# Designing a minibinder against an IseA-family protein

Our target is an IseA DL-endopeptidase inhibitor family protein from the Bacteroidota/Chlorobiota group, possibly one domain of it. Proteins of this family are known for restraining enzymes that cut the bacterial cell wall.

The target sequence: MRFCTRYYAIIALLATIAACKEPSLGQGEAEEGKIPQDAVVEILTEGGKLYWGISAMRGTETTTLNGVQMALLDPSKIPSMKALRQQLSGVFTNHAIDSLIVDLGIKESAGKLWIPAADPGDVSVYEDADVTQSVERGDTVLVTVDVPLGDSGQSDLRGVRLVRVGNDWRIDNNPFTDVETADDEPSD

The binder is a 66-residue minibinder with three strands and a helix. The starting sequence: DIIRFKFLLPIEYKGDLYFLLVKVKFEGDKISLKLYSKDDIDLEEVKKINRDELIKIARKIYKKMQ

The two are predicted to dock like this:
Amino acid sequence: MRFCTRYYAIIALLATIAACKEPSLGQGEAEEGKIPQDAVVEILTEGGKLYWGISAMRGTETTTLNGVQMALLDPSKIPSMKALRQQLSGVFTNHAIDSLIVDLGIKESAGKLWIPAADPGDVSVYEDADVTQSVERGDTVLVTVDVPLGDSGQSDLRGVRLVRVGNDWRIDNNPFTDVETADDEPSD
Amino acid sequence: DIIRFKFLLPIEYKGDLYFLLVKVKFEGDKISLKLYSKDDIDLEEVKKINRDELIKIARKIYKKMQ
């Protein structure tokens, strides 16, 4: 028995396949994105610093919530959920922040913020990311980037959803973790 | 042979652009797909309506991996 491959070109093709109601003509048709690579790399780098930087704010106090060991987020650095959202809002939309909080596993309990005690670590070098494709429609840009993993010579492809806010961009998803939450087998 | 891979696919869904993660398994002539998204997308509807096109895309990607 031969297995051909496990991994995975990410091919970012423009496709209008899911519940397509948009005509292929006129306004609303997706087109090749024009966002500069430097702008994408800059916002992804800052977003990565913010997202993974939260893990560095673990204090020494722990508790157990719903069977998961949690560490206190240092209140001197992040005193409240409102403060956490404010720190993230310069780079992320409110929609993305909701996803980041879920994926980080952050819980509010007894007026404190808790994060899972296990530190997942990250070796991604966002500063060296390479934009492989972009697709734009209106105020939304989908960007695929190739992100080096340390000095390993390997990289991961990531999807970044950007939305235009005035003259700036905000990240509107969580590009820092995998989309799938279980390694399920495809079935017919 | 059993061939497995996954890819990110930009899709248009109800007027907006999203990423869809597609996992693929080829078992000879049998093709299985599983879709993932963290966005508010009816993945079963997307899979049901678009199965033939998803298979075409998956075959094109596989040919490029050869």

Everything here, structures and binding changes alike, comes from a computational model; nobody has measured any of it.

The site has two characters. Target strands around Q133 to R137, L142 to T144 and D156 to R161 offer a mostly nonpolar surface edged with charge. Target loops from N173 to D188 are rich in acids, notably E180, D184, E185 and D188. The target's N-terminal stretch, including I17, also lies close by.

In the starting model, binder residues L17 and F19 cover the strands, while R4, K6, K23, K25 and K34 face the loop acids. On the helix, N50 and L54 rest near target I17. Each design below is compared with the working design, meaning the best one so far.

## K25->A

We begin on binder strand 2 with K25, whose charge pairs with target E185 and whose side chain also hydrogen-bonds to the backbone of P186. The mutation to alanine is predicted to be harmless, with no real gain, so the working design stays as it is. A25 loses all of that contact, and K34 loses its salt bridge with D184 as well. Binder I61 picks up L13. Perhaps the neighbouring positive charges make this lysine dispensable.

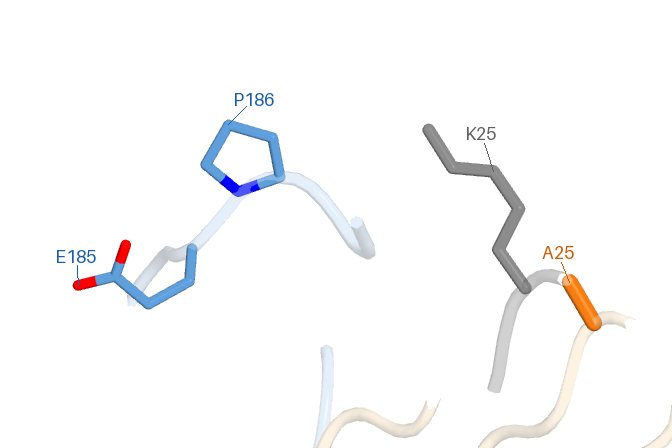
K25->A on the binder near target residues E185 and P186, with the old side chain in gray, the new one in orange and the target's residues in blue. Here and below, any dashes link polar atoms that lie close in one sampled model; the discussion ignores those that don't recur across predictions.

## K34->N with E53->F

This design pairs a strand 3 mutation, K34->N, with a helix mutation, E53->F. Together they are predicted to be neutral, and the working design is kept. K34 has a salt bridge with target D184 and lies against P186; N34 keeps only P186. E53 grazes I17, and F53 finds no lasting partner. The binder also shifts: L8 reaches T144 and P10 reaches V135, while L9 leaves I17 and L17 leaves V135. These exchanges may roughly cancel.

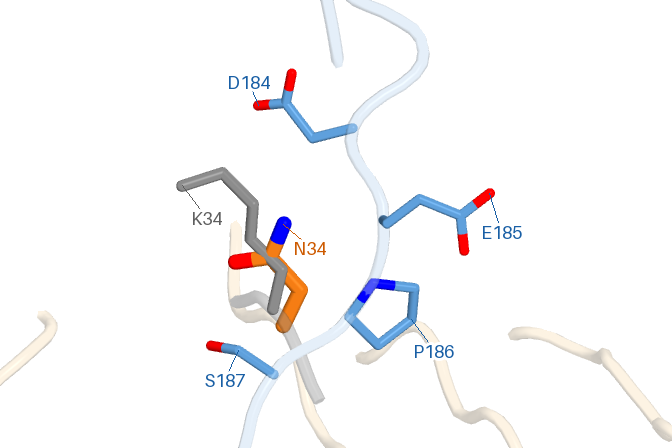
K34->N on the binder, with target residues D184, E185, P186 and S187.

## I2->E

Now to the start of binder strand 1, where I2 has no stable contact with the target. Swapping it for glutamate makes no predicted difference, and the working design carries on unchanged. E2 makes only a faint contact with target C4. Elsewhere, S32 gains a hydrogen bond to D188, while K23 and K25 lose theirs to the backbones of D184 and P186. A position this lightly engaged probably tolerates even a change from greasy to charged.

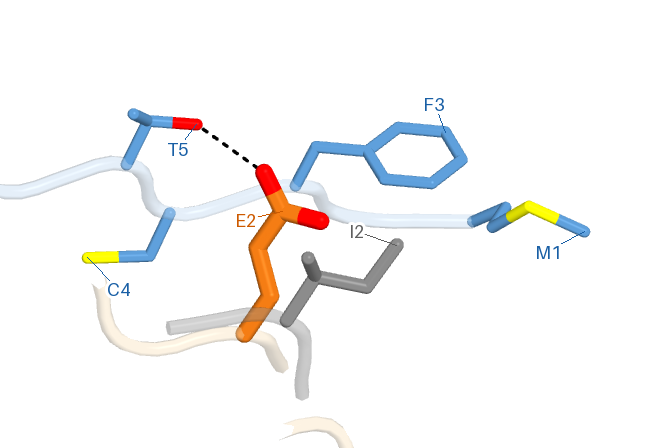
I2->E on the binder, with target residues M1, F3, C4 and T5.

## N50->Y

On the helix, N50 sits against target I17. Replacing this small polar residue with tyrosine is predicted to be helpful, and Y50 joins the working design. The new side chain lies against L14 instead. The pose moves with it: K6 and K23 gain packing on Y7 and E180, L8 gains T144, and L17 gives up V135 and E136. A likely reason is that an aromatic ring offers a leucine more nonpolar surface than an asparagine can.

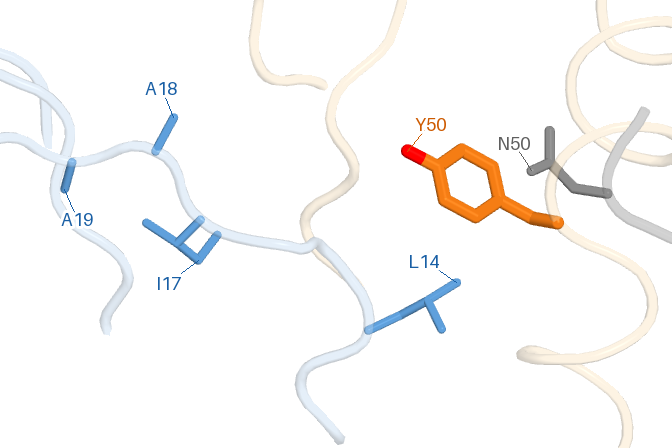
N50->Y on the binder, with target residues L14, I17, A18 and A19.

## I11->Q

I11 belongs to binder strand 1. It touches I17 in the starting model but has no lasting target contact in the working design. Even so, I11->Q is predicted to be very harmful, and it is dropped. The model no longer settles on a trustworthy placement, so there are no new contacts to interpret. The old contacts don't explain the size of the loss. One possibility is that this position needs a nonpolar side chain for the binder's own packing.

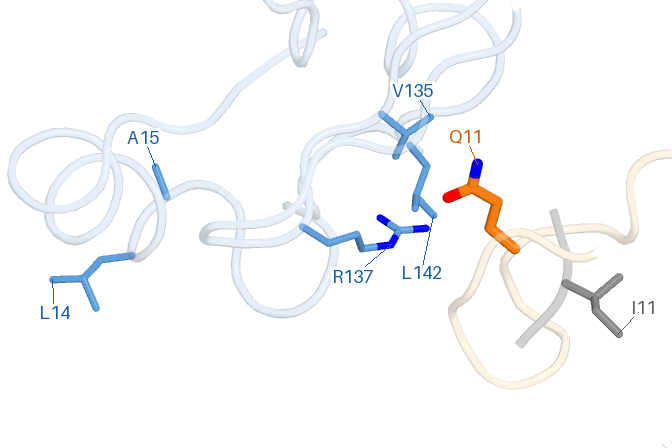
I11->Q on the binder, with target residues L14, A15, V135, R137 and L142.

## F5->W with L54->I

Next come F5->W on strand 1 and L54->I on the helix. The pair is predicted to be harmful, so neither is kept. W5 still packs against target Y8, as F5 does, and position 54 has no steady target contact before or after. The visible losses are around E180: K6 loses its salt bridge there, and L21 and K23 lose their packing. The larger tryptophan may disturb its surroundings, but this design can't separate it from the helix mutation.

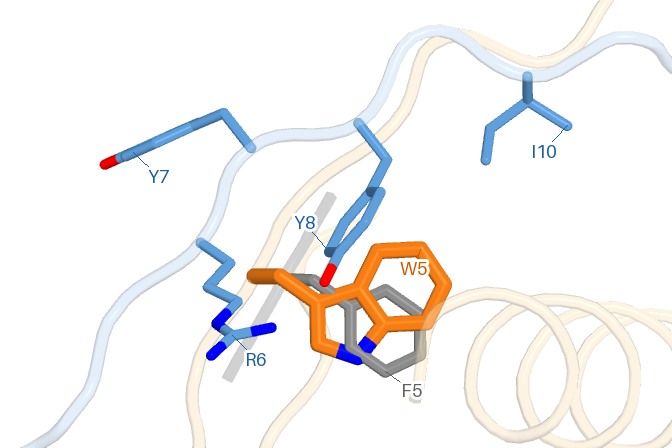
F5->W on the binder, with target residues R6, Y7, Y8 and I10.

## D16->L with K23->E

Both mutations here fall on binder strand 2. D16 has a salt bridge with target R161, and K23 sits among acids, bridging E180 and D184. Changing them to leucine and glutamate is predicted to be severely harmful, and the working design stands. No reliable pose emerges. The chemistry points one way, though: one mutation removes a charge that suits R161, and the other sets a negative charge among negative charges. Their separate shares are unknown.

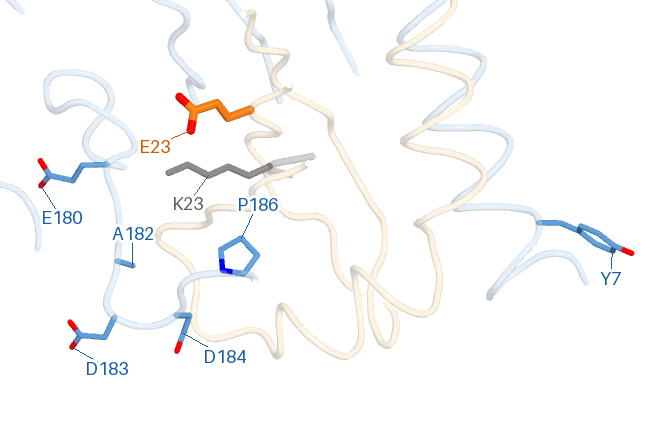
K23->E on the binder, with target residues Y7, E180, A182, D183, D184 and P186.

## R4->W with F19->V

R4 pairs with target E185, while F19 spreads over L142, V143, T144, G159, V160 and R161. The design with R4->W and F19->V is predicted to be much worse than the working design, which remains in place. Again the model can't place the binder with confidence. Tryptophan has no charge to offer E185, and valine is much smaller than the phenylalanine it replaces. Either loss could matter, and nothing here tells them apart.

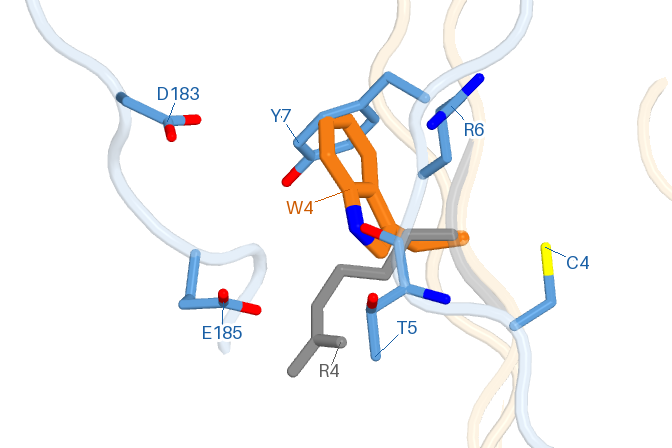
R4->W, laid onto the earlier design's pose, with target residues C4, T5, R6, Y7, D183 and E185.

## I3->L

I3, near the start of binder strand 1, has no steady target contact. I3->L is predicted to be harmless and brings no clear benefit, so the isoleucine stays. L3 finds no steady contact either. P10 gains T144 and L17 gains V135, while S32 loses D188. The two side chains are nonpolar and equal in size, so a quiet result is unsurprising.

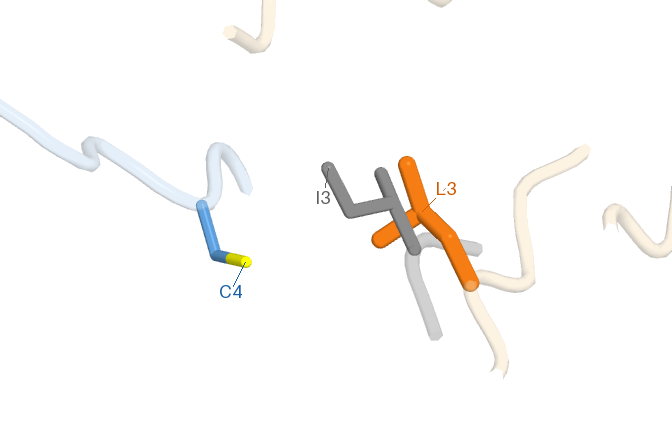
I3->L on the binder, with target residue C4.

## F5->Y

Position 5 returns, this time alone. F5->Y is predicted to be harmful, and phenylalanine is retained. Y5 gives up its packing on target Y8 for slight contact with Y7 and A9. The pose shifts, R4 and K6 lose packing on E185 and Y7, and Y36 loses its hydrogen bond to D184. Tyrosine and tryptophan are both larger than phenylalanine, so limited room is a plausible reading of both results at this position.

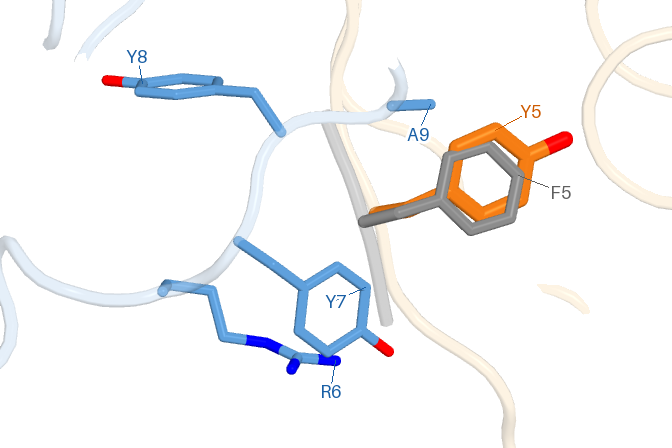
F5->Y on the binder, with target residues R6, Y7, Y8 and A9.

## K23->L with Y36->F

This design removes a charge with K23->L and a hydroxyl with Y36->F. It is predicted to be harmful, and the working design is unchanged. K23 has salt bridges with target E180 and D184; L23 only brushes D184 and P186. Y36 packs on E180 and D184 and hydrogen-bonds to D184; F36 packs on T181 instead. Less polar side chains probably suit this acidic loop poorly, though the two effects can't be divided.

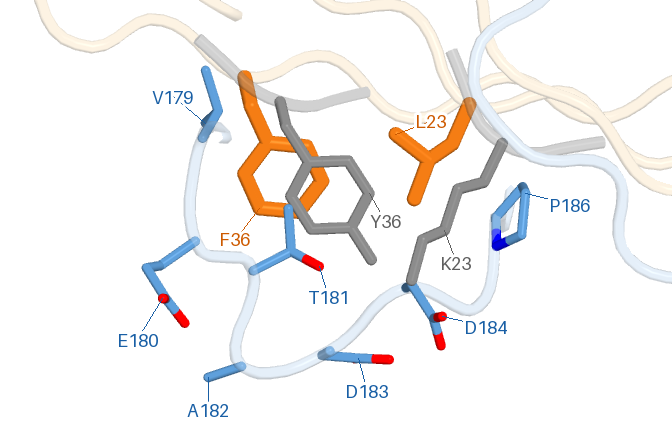
K23->L and Y36->F on the binder, with target residues V179, E180, T181, A182, D183, D184 and P186.

## D1->Y with S32->N

D1, at the binder's first position, makes slight contact with target F3, and S32 on strand 3 packs on P186 and D188. Together, D1->Y and S32->N are predicted to be harmful, so both are left out. Y1 has no steady partner. N32 loses P186 and touches S187 and D188 only lightly, while K25 loses its hydrogen bond to the P186 backbone. The weaker hold on this loop may contribute, but the result belongs to the pair.

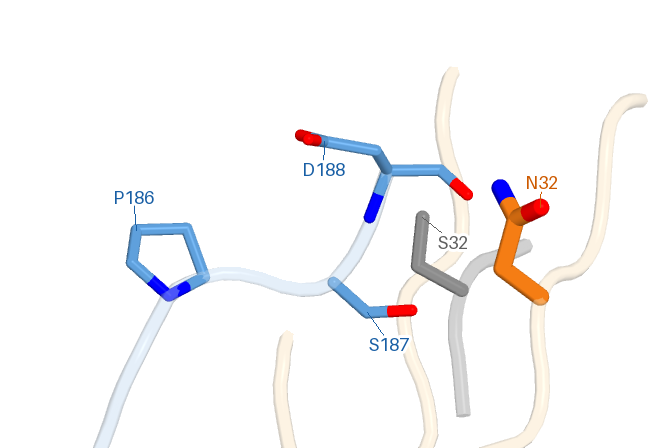
S32->N on the binder, with target residues P186, S187 and D188.

## F19->Y with Y36->W

Two aromatic residues change to other aromatics: F19->Y on strand 2 and Y36->W on strand 3. The design is predicted to be severely harmful, and the working design holds. No dependable pose comes back, so the new contacts can't be read. F19 lies largely against nonpolar target residues, where an added hydroxyl may be unwelcome. Y36 could be responsible too, since tryptophan lacks the hydroxyl.

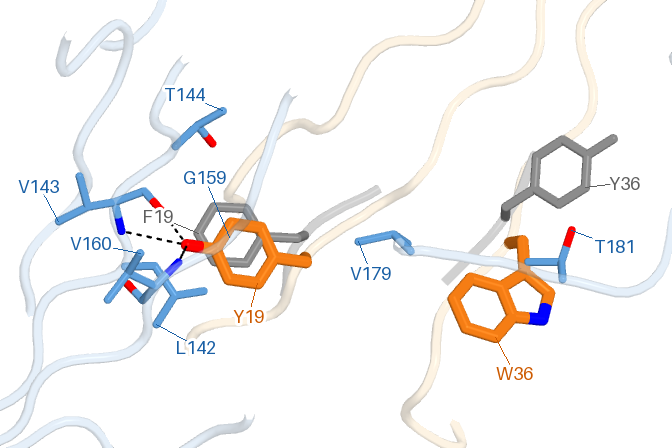
F19->Y and Y36->W on the binder, with target residues L142, V143, T144, G159, V160, V179 and T181.

## L8->M with K60->E

On strand 1, L8 packs on target T144, L157 and R158. On the helix, K60 has no steady contact. L8->M with K60->E is predicted to be helpful, and both mutations enter the working design. M8 keeps the same three neighbours, and E60 lightly meets L13. K6 gains a salt bridge with D156, while R4 loses packing on E185. These contacts don't show which mutation helps, or why.

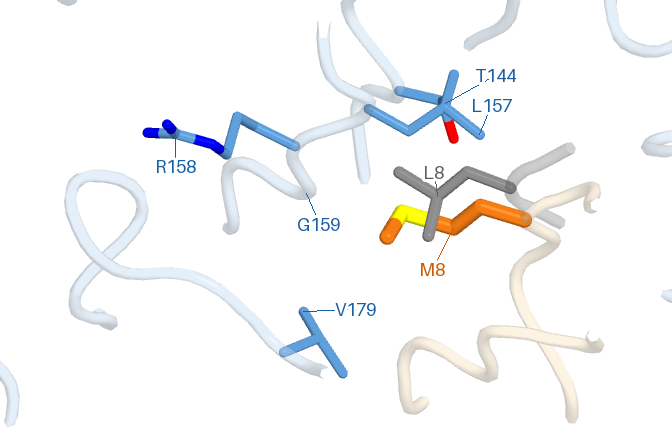
L8->M on the binder, with target residues T144, L157, R158, G159 and V179.

## D16->W with F19->I

Here D16->W and F19->I both alter strand 2. The prediction is strongly harmful, and the working design is kept. D16, now hydrogen-bonded to target Q27, becomes a tryptophan with no steady contact. I19 still packs on L142, G159 and V160 but loses V143 and R161. A new salt bridge between binder D39 and target R161 doesn't rescue the design. Isoleucine, like valine, lacks the aromatic ring, which may be part of the problem.

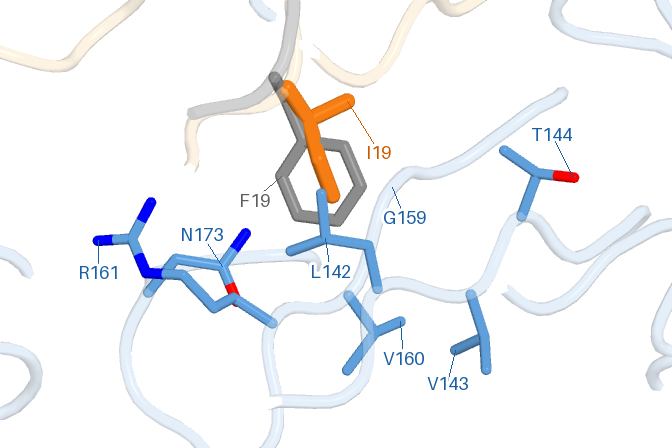
F19->I on the binder, with target residues L142, V143, T144, G159, V160, R161 and N173.

## M8->K

Position 8 is now methionine, and M8->K tests a positive charge there by itself. It is predicted to be very harmful, so M8 remains. On paper K8 looks busy: it forms salt bridges with target D156 and D178 and hydrogen-bonds to the backbone of L157. But it loses packing on T144 and R158, and K6 loses its salt bridges with D156 and E180. The new charge seems to displace good contacts rather than add to them.

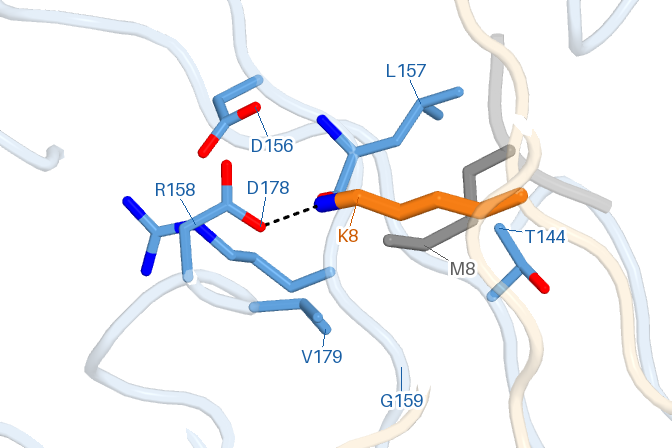
M8->K on the binder, with target residues T144, D156, L157, R158, G159, D178 and V179.

## P10->I with S32->R

P10 on strand 1 packs on target Q133, V135 and L142, and S32 on strand 3 packs on P186. P10->I with S32->R is predicted to be helpful, and both are carried forward. I10 keeps its neighbours and adds T144. R32 keeps P186 and adds S187 and D188. K23 loses its salt bridge with E180, and I57 leaves L14. Nonpolar I10 suits its patch and positive R32 suits acidic D188, but the credit is shared.

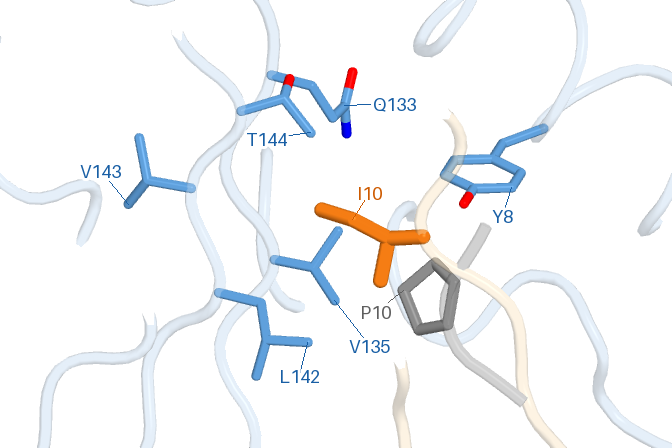
P10->I on the binder, with target residues Y8, Q133, V135, L142, V143 and T144.

## Where the working design ends up

The last working design is the best overall, and it is predicted to bind far better than the start. It carries L8->M, P10->I, S32->R, N50->Y and K60->E.

The final sequence: DIIRFKFMLIIEYKGDLYFLLVKVKFEGDKIRLKLYSKDDIDLEEVKKIYRDELIKIAREIYKKMQ

Its modelled interface is confident. M8, I10, L17 and F19 cover the target strands, R4 and K6 keep salt bridges with loop and strand acids, and R32 lies along P186, S187 and D188.

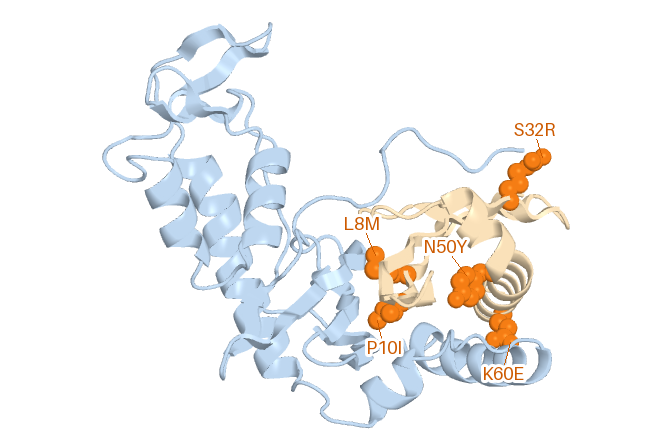
The whole final complex, with the target in pale blue, the binder in pale orange and the side chains that differ from the start as orange spheres.

## What this target wants from a binder

The predictions favor a nonpolar centre. Position 19 is best left as phenylalanine: valine, tyrosine and isoleucine all appear in strongly harmful designs, though always with a partner mutation. Position 8 favors leucine or methionine, and lysine fails there on its own. Isoleucine at 10 looks suitable, but it arrives together with R32. I11 should stay nonpolar, and F5 should stay phenylalanine.

Around the acidic loops, the predictions favor positive or hydrogen-bonding side chains. K23 and Y36 are worth keeping, and so is R4, although each was only changed alongside another residue. Arginine at 32 looks promising and asparagine less so, with the same caution. Not every lysine is essential: K25 tolerates alanine, and K34 tolerates asparagine in a paired design. D16 is probably best kept, since both designs that replace it with a bulky nonpolar residue do very badly, though each also carries a second mutation.

On the helix, tyrosine at 50 is the clearest gain, because it was tested alone. Positions 2 and 3 matter little to the predictions. The things to avoid are charge in the nonpolar centre, negative charge facing the acidic loops, and the assumption that a new salt bridge must pay for the packing it replaces.